# Nanobody variants against a DUF4878 domain-containing protein

The surface this nanobody covers on its target, a DUF4878 domain-containing protein, spans helices, strands and loops. It includes a cluster of aromatic side chains, a pair of neighboring methionines and a stretch rich in lysine and arginine. All structures and binding effects described here are computed, with none measured.

Target sequence: MKHLVICSLVLLFISCSQTKNLSPAETATIVAKSFFTKDEPVLKKHTTAEGYSSLITVQNMMPDSDKVIEVEILDEAIDKEIAWVKYKTTYDGKPGVFKLVKDNGQWMVTSKGPRERGPF

Starting nanobody: AVQLQASGGGFVQPGGSLRLSCAASGFTSSNVRMGWFRQAPGKEREFVSAIILSSGSTYYADSVKGRFTISRDNSKNTVYLQMNSLRAEDTATYYCAALELDPSYSVLSVVNLYWGQGTQVTVSS

Here is the predicted structure of the unmutated complex.
Amino acid sequence: MKHLVICSLVLLFISCSQTKNLSPAETATIVAKSFFTKDEPVLKKHTTAEGYSSLITVQNMMPDSDKVIEVEILDEAIDKEIAWVKYKTTYDGKPGVFKLVKDNGQWMVTSKGPRERGPF
Amino acid sequence: AVQLQASGGGFVQPGGSLRLSCAASGFTSSNVRMGWFRQAPGKEREFVSAIILSSGSTYYADSVKGRFTISRDNSKNTVYLQMNSLRAEDTATYYCAALELDPSYSVLSVVNLYWGQGTQVTVSS
Repeated sequence: MKHLVICSLVLLFISCSQTKNLSPAETATIVAKSFFTKDEPVLKKHTTAEGYSSLITVQNMMPDSDKVIEVEILDEAIDKEIAWVKYKTTYDGKPGVFKLVKDNGQWMVTSKGPRERGPF
Repeated sequence: AVQLQASGGGFVQPGGSLRLSCAASGFTSSNVRMGWFRQAPGKEREFVSAIILSSGSTYYADSVKGRFTISRDNSKNTVYLQMNSLRAEDTATYYCAALELDPSYSVLSVVNLYWGQGTQVTVSS
């Protein structure tokens, strides 16, 4: 009983730690990088269906880049199960904003409305 | 508000041609990209073609290169998709999309992504 309970807790802990411990800022960094490298499996893992669809649309309407993309987090705002991350990349040096929702304990970049920027 | 009105869909035999139009209004930026996407029943939406309104630079999915041509008429704020040598697999609902870029914000941010109503293209004998 104790050894089964310990194994169950450890398995749950490890699983939750890997997926549920990423911050909104860490998730945003992963999404921004995977967008420019066209790593679609990683992009899909960290976005809602709506977020993935929006980002693929933008990706298809942009010229390719062979630059290495660095991401700088400028600000993060969390309100319950919604988060906003302001960031900058070396692609164009301009600030961008991601909206995130918490889905089954994991922060995921989702779609936002036109001109919606959250608190930023 | 930005509005996109797609038209020109229809029923056509294989090997035929159609021209789609997408009339746009309400942009507040001169930095706009417009394009066409399509979705067949039970399939994910896929990219067809795009054009940068300012430069006229064009992009195509591999499946349509050499058959489809995207163009613009900036005086009418309209984008066209000339579809030649149509095949059954081109059957889909075609959607016009616009990406209005704010020069102060990253293109990655998807600041202003707009969609028009779909127009049906059916290629069948």

Residues are numbered sequentially along each chain, without an antibody numbering scheme. The binder makes most of its contacts through its long third loop, CDR3. Each design makes replacements in the incumbent, the best binder so far, and they carry forward only if that design takes its place.

1. Glu100Gln and Tyr105Trp alter CDR3, where Glu100 forms a salt bridge with target Arg115, and Tyr105 lies against target Pro95 and Arg117, hydrogen bonding to the latter. The pair is predicted to be tolerated, and the starting design remains the incumbent. Gln100 has no stable contact, while Trp105 loses the hydrogen bond but extends over target Gly96 and Val97. Broader packing may offset the lost polar interactions.

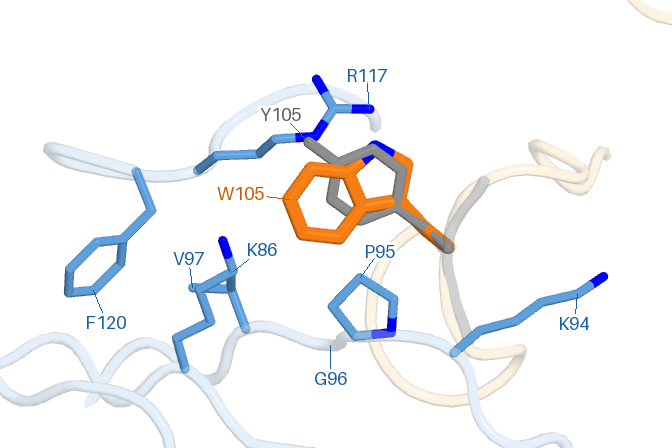
Tyr105Trp, with the old side chain in gray, the new one in orange and target residues, including Pro95, Val97 and Arg117, in blue. Each close-up shows one of several predicted models, with close polar atoms joined by dashes; the discussion ignores those that don't recur across predictions.

2. Val111Asp and Asn112Leu change CDR3 neighbors: the valine grazes target Lys112, and the asparagine hydrogen bonds to the backbone of target Arg115. The modelled interaction is about as strong as before. Asp111 forms salt bridges with target Lys112 and Arg117 and a backbone bond with Arg115. However, Leu112 hardly reaches the target and binder Tyr105 loses its hydrogen bond, so gains and losses may cancel.

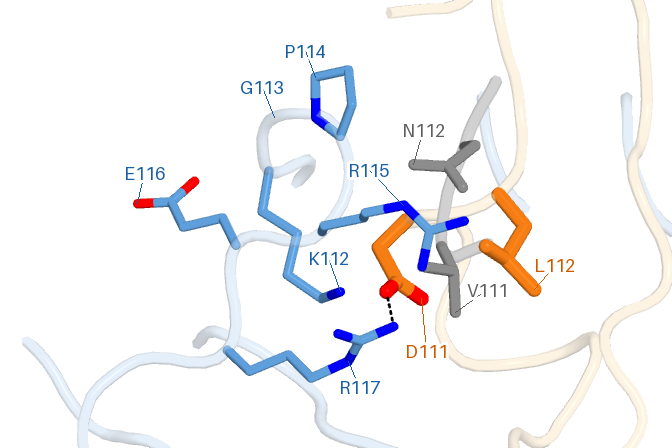
Val111Asp and Asn112Leu beside the target stretch from Lys112 to Arg117.

3. Gly26Asp and Thr28Val fall in CDR1. Gly26 has no lasting contact, while Thr28 hydrogen bonds to target Arg115. The calculation shows no clear preference. Neither new residue engages the target, and binder Leu108 loses contact with target Tyr87. The threonine's hydrogen bond appears dispensable.

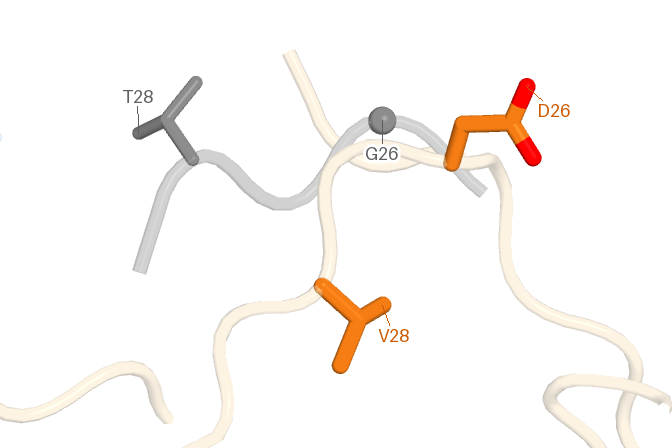
Thr28Val and Gly26Asp, with the old binder laid onto the new pose and no target residue near enough to draw.

4. Tyr105Ser removes the ring lying against target Pro95 and Arg117, and Val111Asp again replaces the valine near target Lys112. Predicted binding is essentially unchanged. Ser105 only skims the surface, and binder Ser109 loses its hydrogen bond to target Val97, but Asp111 pairs with target Lys112. That salt bridge may compensate for the missing ring, though this design cannot separate the effects.

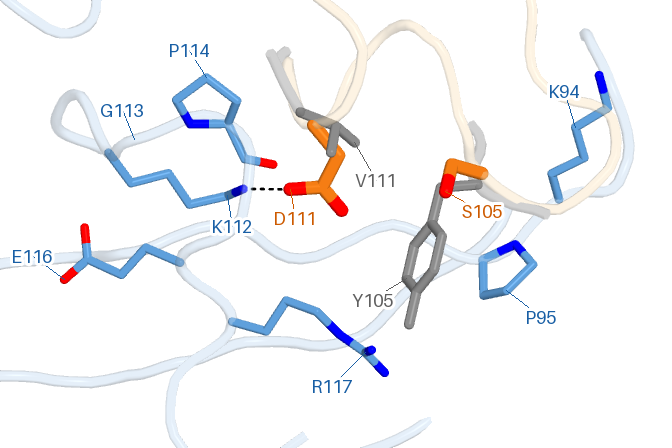
Tyr105Ser and Val111Asp with target residues including Pro95, Lys112 and Arg117.

5. Tyr59Phe takes the hydroxyl off a CDR2 residue that brushes target Pro63. The result is neither a better nor a poorer predicted binder. Phe59 rests against target Met62 and Pro63, a reasonable nonpolar match, but perhaps one too peripheral to matter.

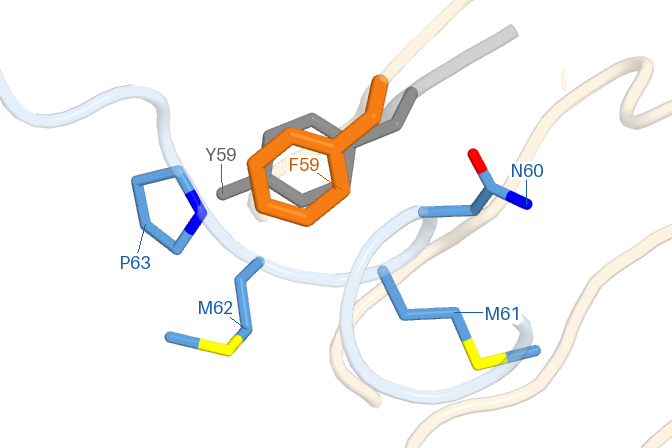
Tyr59Phe beside target Asn60, Met61, Met62 and Pro63.

6. Arg33Phe in CDR1 comes with Tyr114Gln in CDR3. Arg33 lies along target Met61 and hydrogen bonds to its backbone, and Tyr114 touches target Pro114. The replacements are predicted to be tolerated, without gain. Phe33 keeps only the packing, and Gln114 disengages. Binder Val110 and Val111 gain backbone hydrogen bonds while binder Phe37 and Leu99 lose contact with target Met61, suggesting a rearrangement with little net effect.

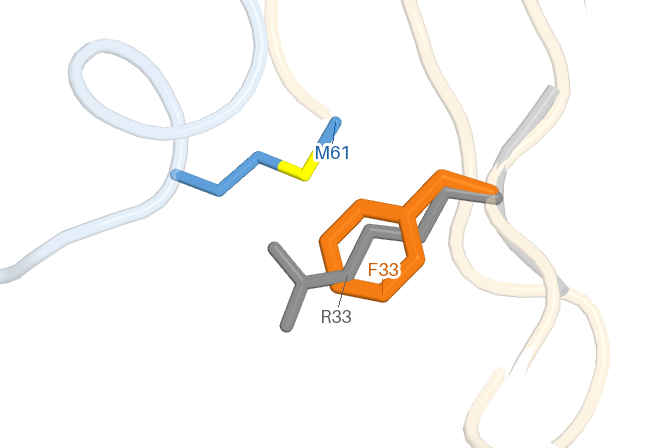
Arg33Phe next to target Met61, with the old binder laid onto the new pose.

7. Leu113Asn puts a polar side chain where CDR3 leans on Thr57 in a target helix. The modelled interaction holds level. Asn113 stays against that threonine and adds a hydrogen bond, while elsewhere some packing appears and binder Ser109 loses its bond to target Val97. The new bond may only repay the cost of taking an amide out of water.

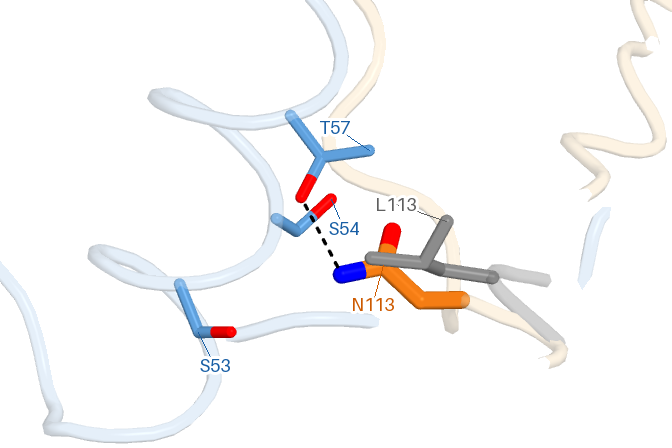
Leu113Asn with target Ser53, Ser54 and Thr57, the old binder laid onto the new pose.

8. Asp102Lys reverses the charge of a CDR3 residue that forms a salt bridge with target Arg117. The calculation neither favors nor disfavors it. Lys102 finds no consistent partner. The original bridge probably contributes little, as is common for charge pairs that water can reach.

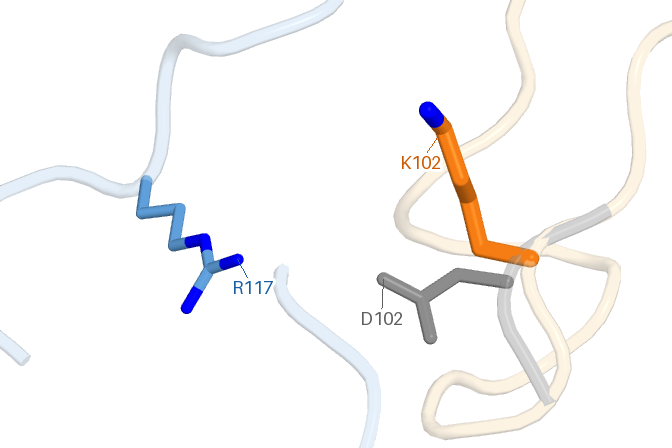
Asp102Lys and target Arg117.

9. Leu113Ile changes the branching of the side chain resting on target Thr57. This replacement is favored by the calculation, and the design becomes the incumbent. Ile113 keeps that contact and also reaches target Ser54, about a helical turn away. Branching closer to the backbone seems to fit this face of the helix better.

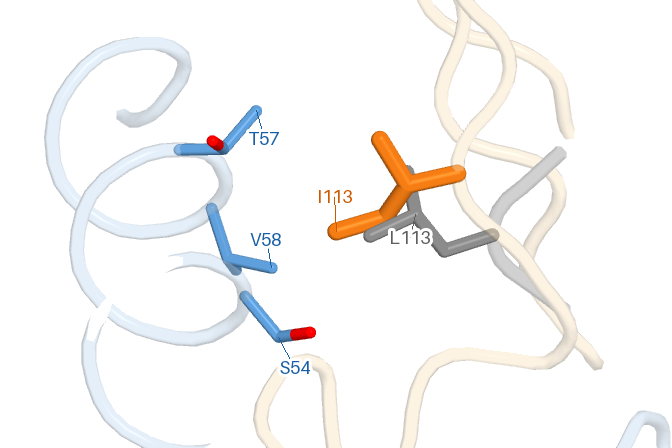
Leu113Ile against target Ser54, Thr57 and Val58.

10. Ala50Ser adds a hydroxyl to a small CDR2 residue touching target Met61. It is predicted to be tolerated, but does not displace the incumbent. Ser50 keeps the same contact, and elsewhere binder Thr28 loses its hydrogen bond. Either small side chain apparently fits beside the methionine.

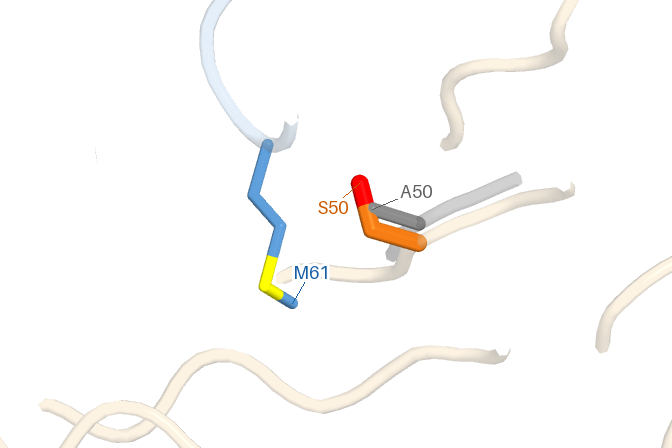
Ala50Ser beside target Met61.

11. Ser29Trp and Leu108Phe introduce aromatic rings. Ser29 in CDR1 grazes target Arg115, while Leu108 in CDR3 sits in a pocket of target Ala32, Phe35, Phe36, Tyr87 and Phe98. The design is a better predicted binder, and both replacements join Ile113 in the incumbent. Trp29 makes no stable contact, and Phe108 retains only Phe35, Phe36 and Tyr87. Relative to the previous incumbent, binder Ser106 and Val110 gain hydrogen bonds to target Asp92 and Lys112, respectively. The benefit may be indirect, since neither new side chain's contacts explain it.

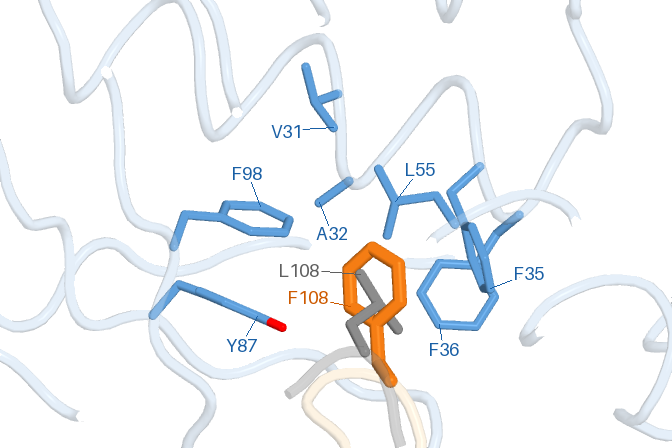
Leu108Phe among target residues including Ala32, Phe35, Phe36, Tyr87 and Phe98.

12. Ser104Gly and Tyr114Phe trim CDR3 residues with only faint contacts in the incumbent, the serine to target Lys94 and Pro95, the tyrosine to target Arg115. The modelled interaction gets weaker. Gly104 remains marginal and Phe114 meets target Pro114. Among other shifts, binder Val110 and Val111 lose their packing against target Val58 and Arg115. Glycine may loosen the loop, but the contacts give no clear cause.

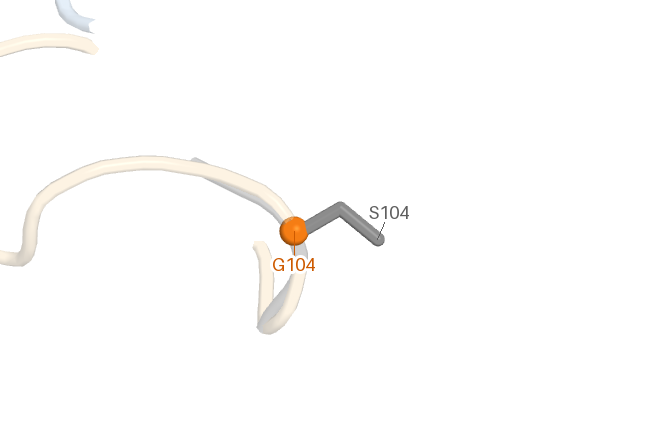
Ser104Gly, with no target residue close enough to draw.

13. Tyr105Thr puts a short, branched side chain in place of the ring that covers target Pro95 and hydrogen bonds to target Arg117. It is predicted to be severely damaging. Thr105 makes only glancing contacts, and neighboring binder Ser106 loses its hold on target Asp92 and Lys94. A large ring probably both covers this patch and steadies the loop. Serine was tolerated here in design 4, but in an earlier incumbent and alongside a possibly compensating Asp111.

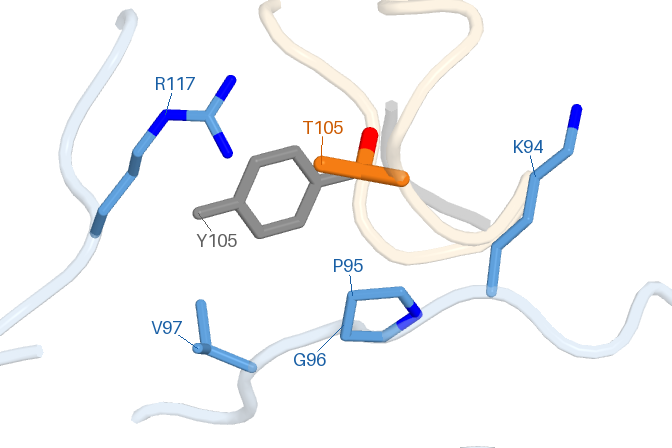
Tyr105Thr with target Lys94, Pro95, Gly96, Val97 and Arg117.

14. Ser106Thr and Phe108Tyr each add a small group to CDR3. Ser106 hydrogen bonds to target Asp92 and the Pro95 backbone, and Phe108 occupies the aromatic pocket. The pair is disfavored by the calculation. Thr106 keeps those bonds, and Tyr108 reaches further, hydrogen bonding to target Thr89, although binder Val111 loses a backbone bond to target Arg115. Crowding or burial of the hydroxyl could cost more than the added contacts return.

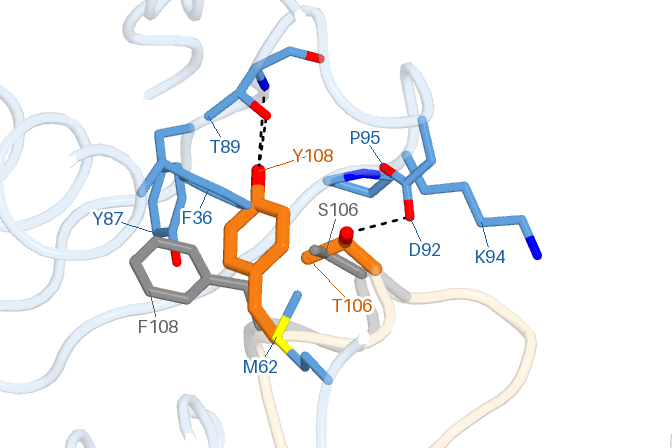
Phe108Tyr and Ser106Thr with target residues including Phe36, Tyr87, Thr89 and Asp92.

15. Arg33Ala removes most of the CDR1 side chain that lies along target Met61 and bonds to its backbone. Predicted binding stays about the same. Ala33 scarcely reaches the target, while binder Leu99 picks up target Met62. Together with design 6, this suggests that the arginine is not essential.

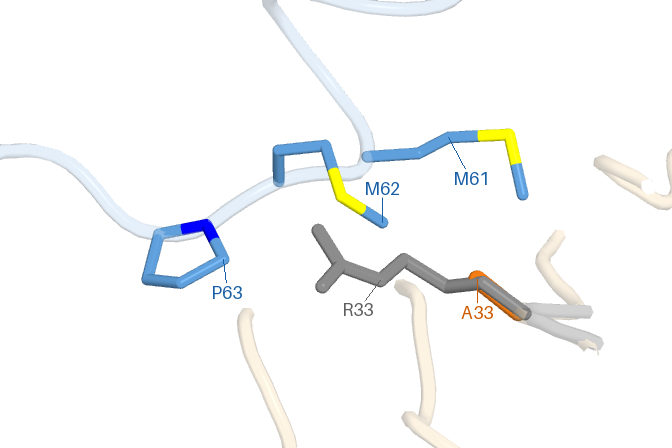
Arg33Ala near target Met61, Met62 and Pro63.

16. Phe108Ala shrinks the residue touching target Phe35, Phe36 and Tyr87, and Val111Pro replaces one that shares a backbone hydrogen bond with target Arg115. This design is a poorer predicted binder. Ala108 no longer reaches Tyr87, and Pro111 trades Arg115 for target Val58. An underfilled pocket and proline's lack of a backbone NH are both plausible causes.

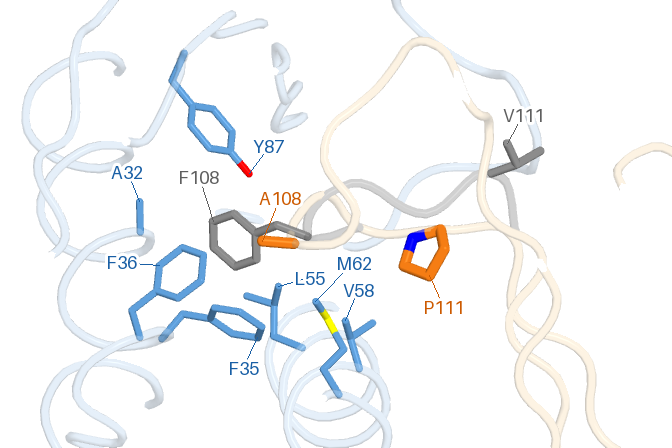
Phe108Ala and Val111Pro with target residues including Phe35, Phe36, Val58 and Tyr87.

17. Phe108Leu returns leucine to the aromatic pocket, and Ser109Asp adds charge to a residue that touches target Gly96 and hydrogen bonds to the Val97 backbone. The combination is predicted to be advantageous and becomes the incumbent. Leu108 regains target Ala32 and Phe98. Asp109 preserves the serine's contacts and adds salt bridges to target Lys112 and Arg117, although the hydrogen bonds gained in design 11 disappear. Charge pairing beside a well-filled pocket is a likely explanation, but neither replacement is tested alone.

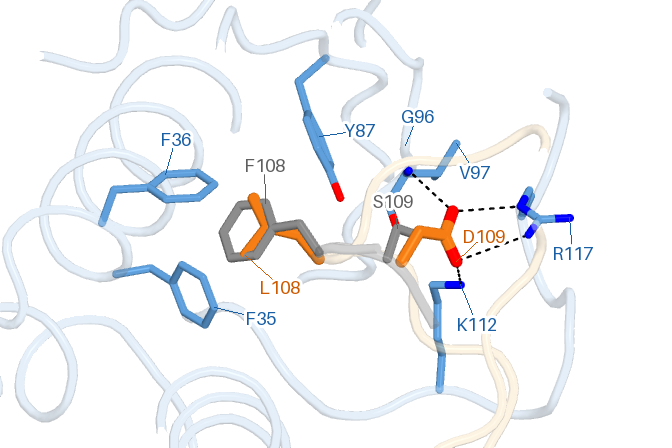
Phe108Leu and Ser109Asp with target residues including Phe35, Phe36, Tyr87, Lys112 and Arg117.

18. Ser104Trp and Tyr105Trp enlarge adjacent CDR3 residues. The serine skims target Lys94 and Pro95, and the tyrosine rests on target Pro95 and Arg117. The calculation rates the design level with the incumbent, which stays. Trp104 remains at the margin, while Trp105 adds target Lys86 and Gly96, and binder Asp102 loses its bridge to target Arg117. As in design 1, tryptophan seems a workable substitute at position 105.

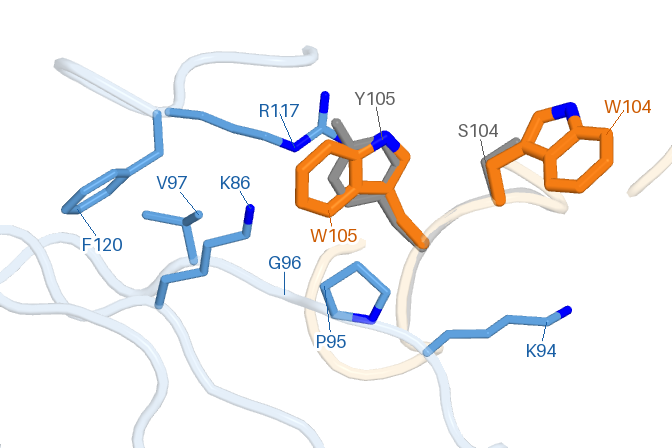
Tyr105Trp and Ser104Trp with target residues including Lys86, Pro95, Gly96 and Arg117.

The best of the series is design 17, which differs from the start by Ser29Trp, Ser109Asp and Leu113Ile. It is a far better predicted binder than the starting nanobody, and its interface is modelled with confidence.

Final sequence: AVQLQASGGGFVQPGGSLRLSCAASGFTWSNVRMGWFRQAPGKEREFVSAIILSSGSTYYADSVKGRFTISRDNSKNTVYLQMNSLRAEDTATYYCAALELDPSYSVLDVVNIYWGQGTQVTVSS

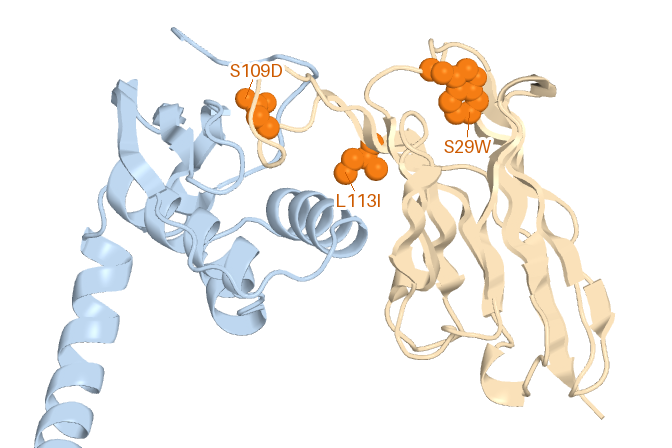
The whole final complex, with the target in pale blue, the binder in pale orange and the side chains that differ from the start as orange spheres.

Against this target, the predictions favor an interface carried by CDR3. Binder position 108 suits a sizeable nonpolar side chain, leucine or phenylalanine, in the pocket around target Phe35, Phe36 and Tyr87. Position 105 suits a large aromatic ring over target Pro95 and Arg117. The best design has aspartate at 109, facing target Lys112 and Arg117, and isoleucine is preferred at 113, against target Ser54 and Thr57. Binder framework residues Phe37, Phe47 and Trp115, never varied here, cover the helical surface from target Thr57 to Met61.

Binder positions 33, 50, 59 and 102 accept the replacements tried, and the contribution of Trp29 is unresolved. The clearest thing to avoid is losing the ring at 105 without compensation. The predictions also disfavor Ala108 with Pro111, Tyr108 with Thr106, and Gly104 with Phe114, each judged only as a pair.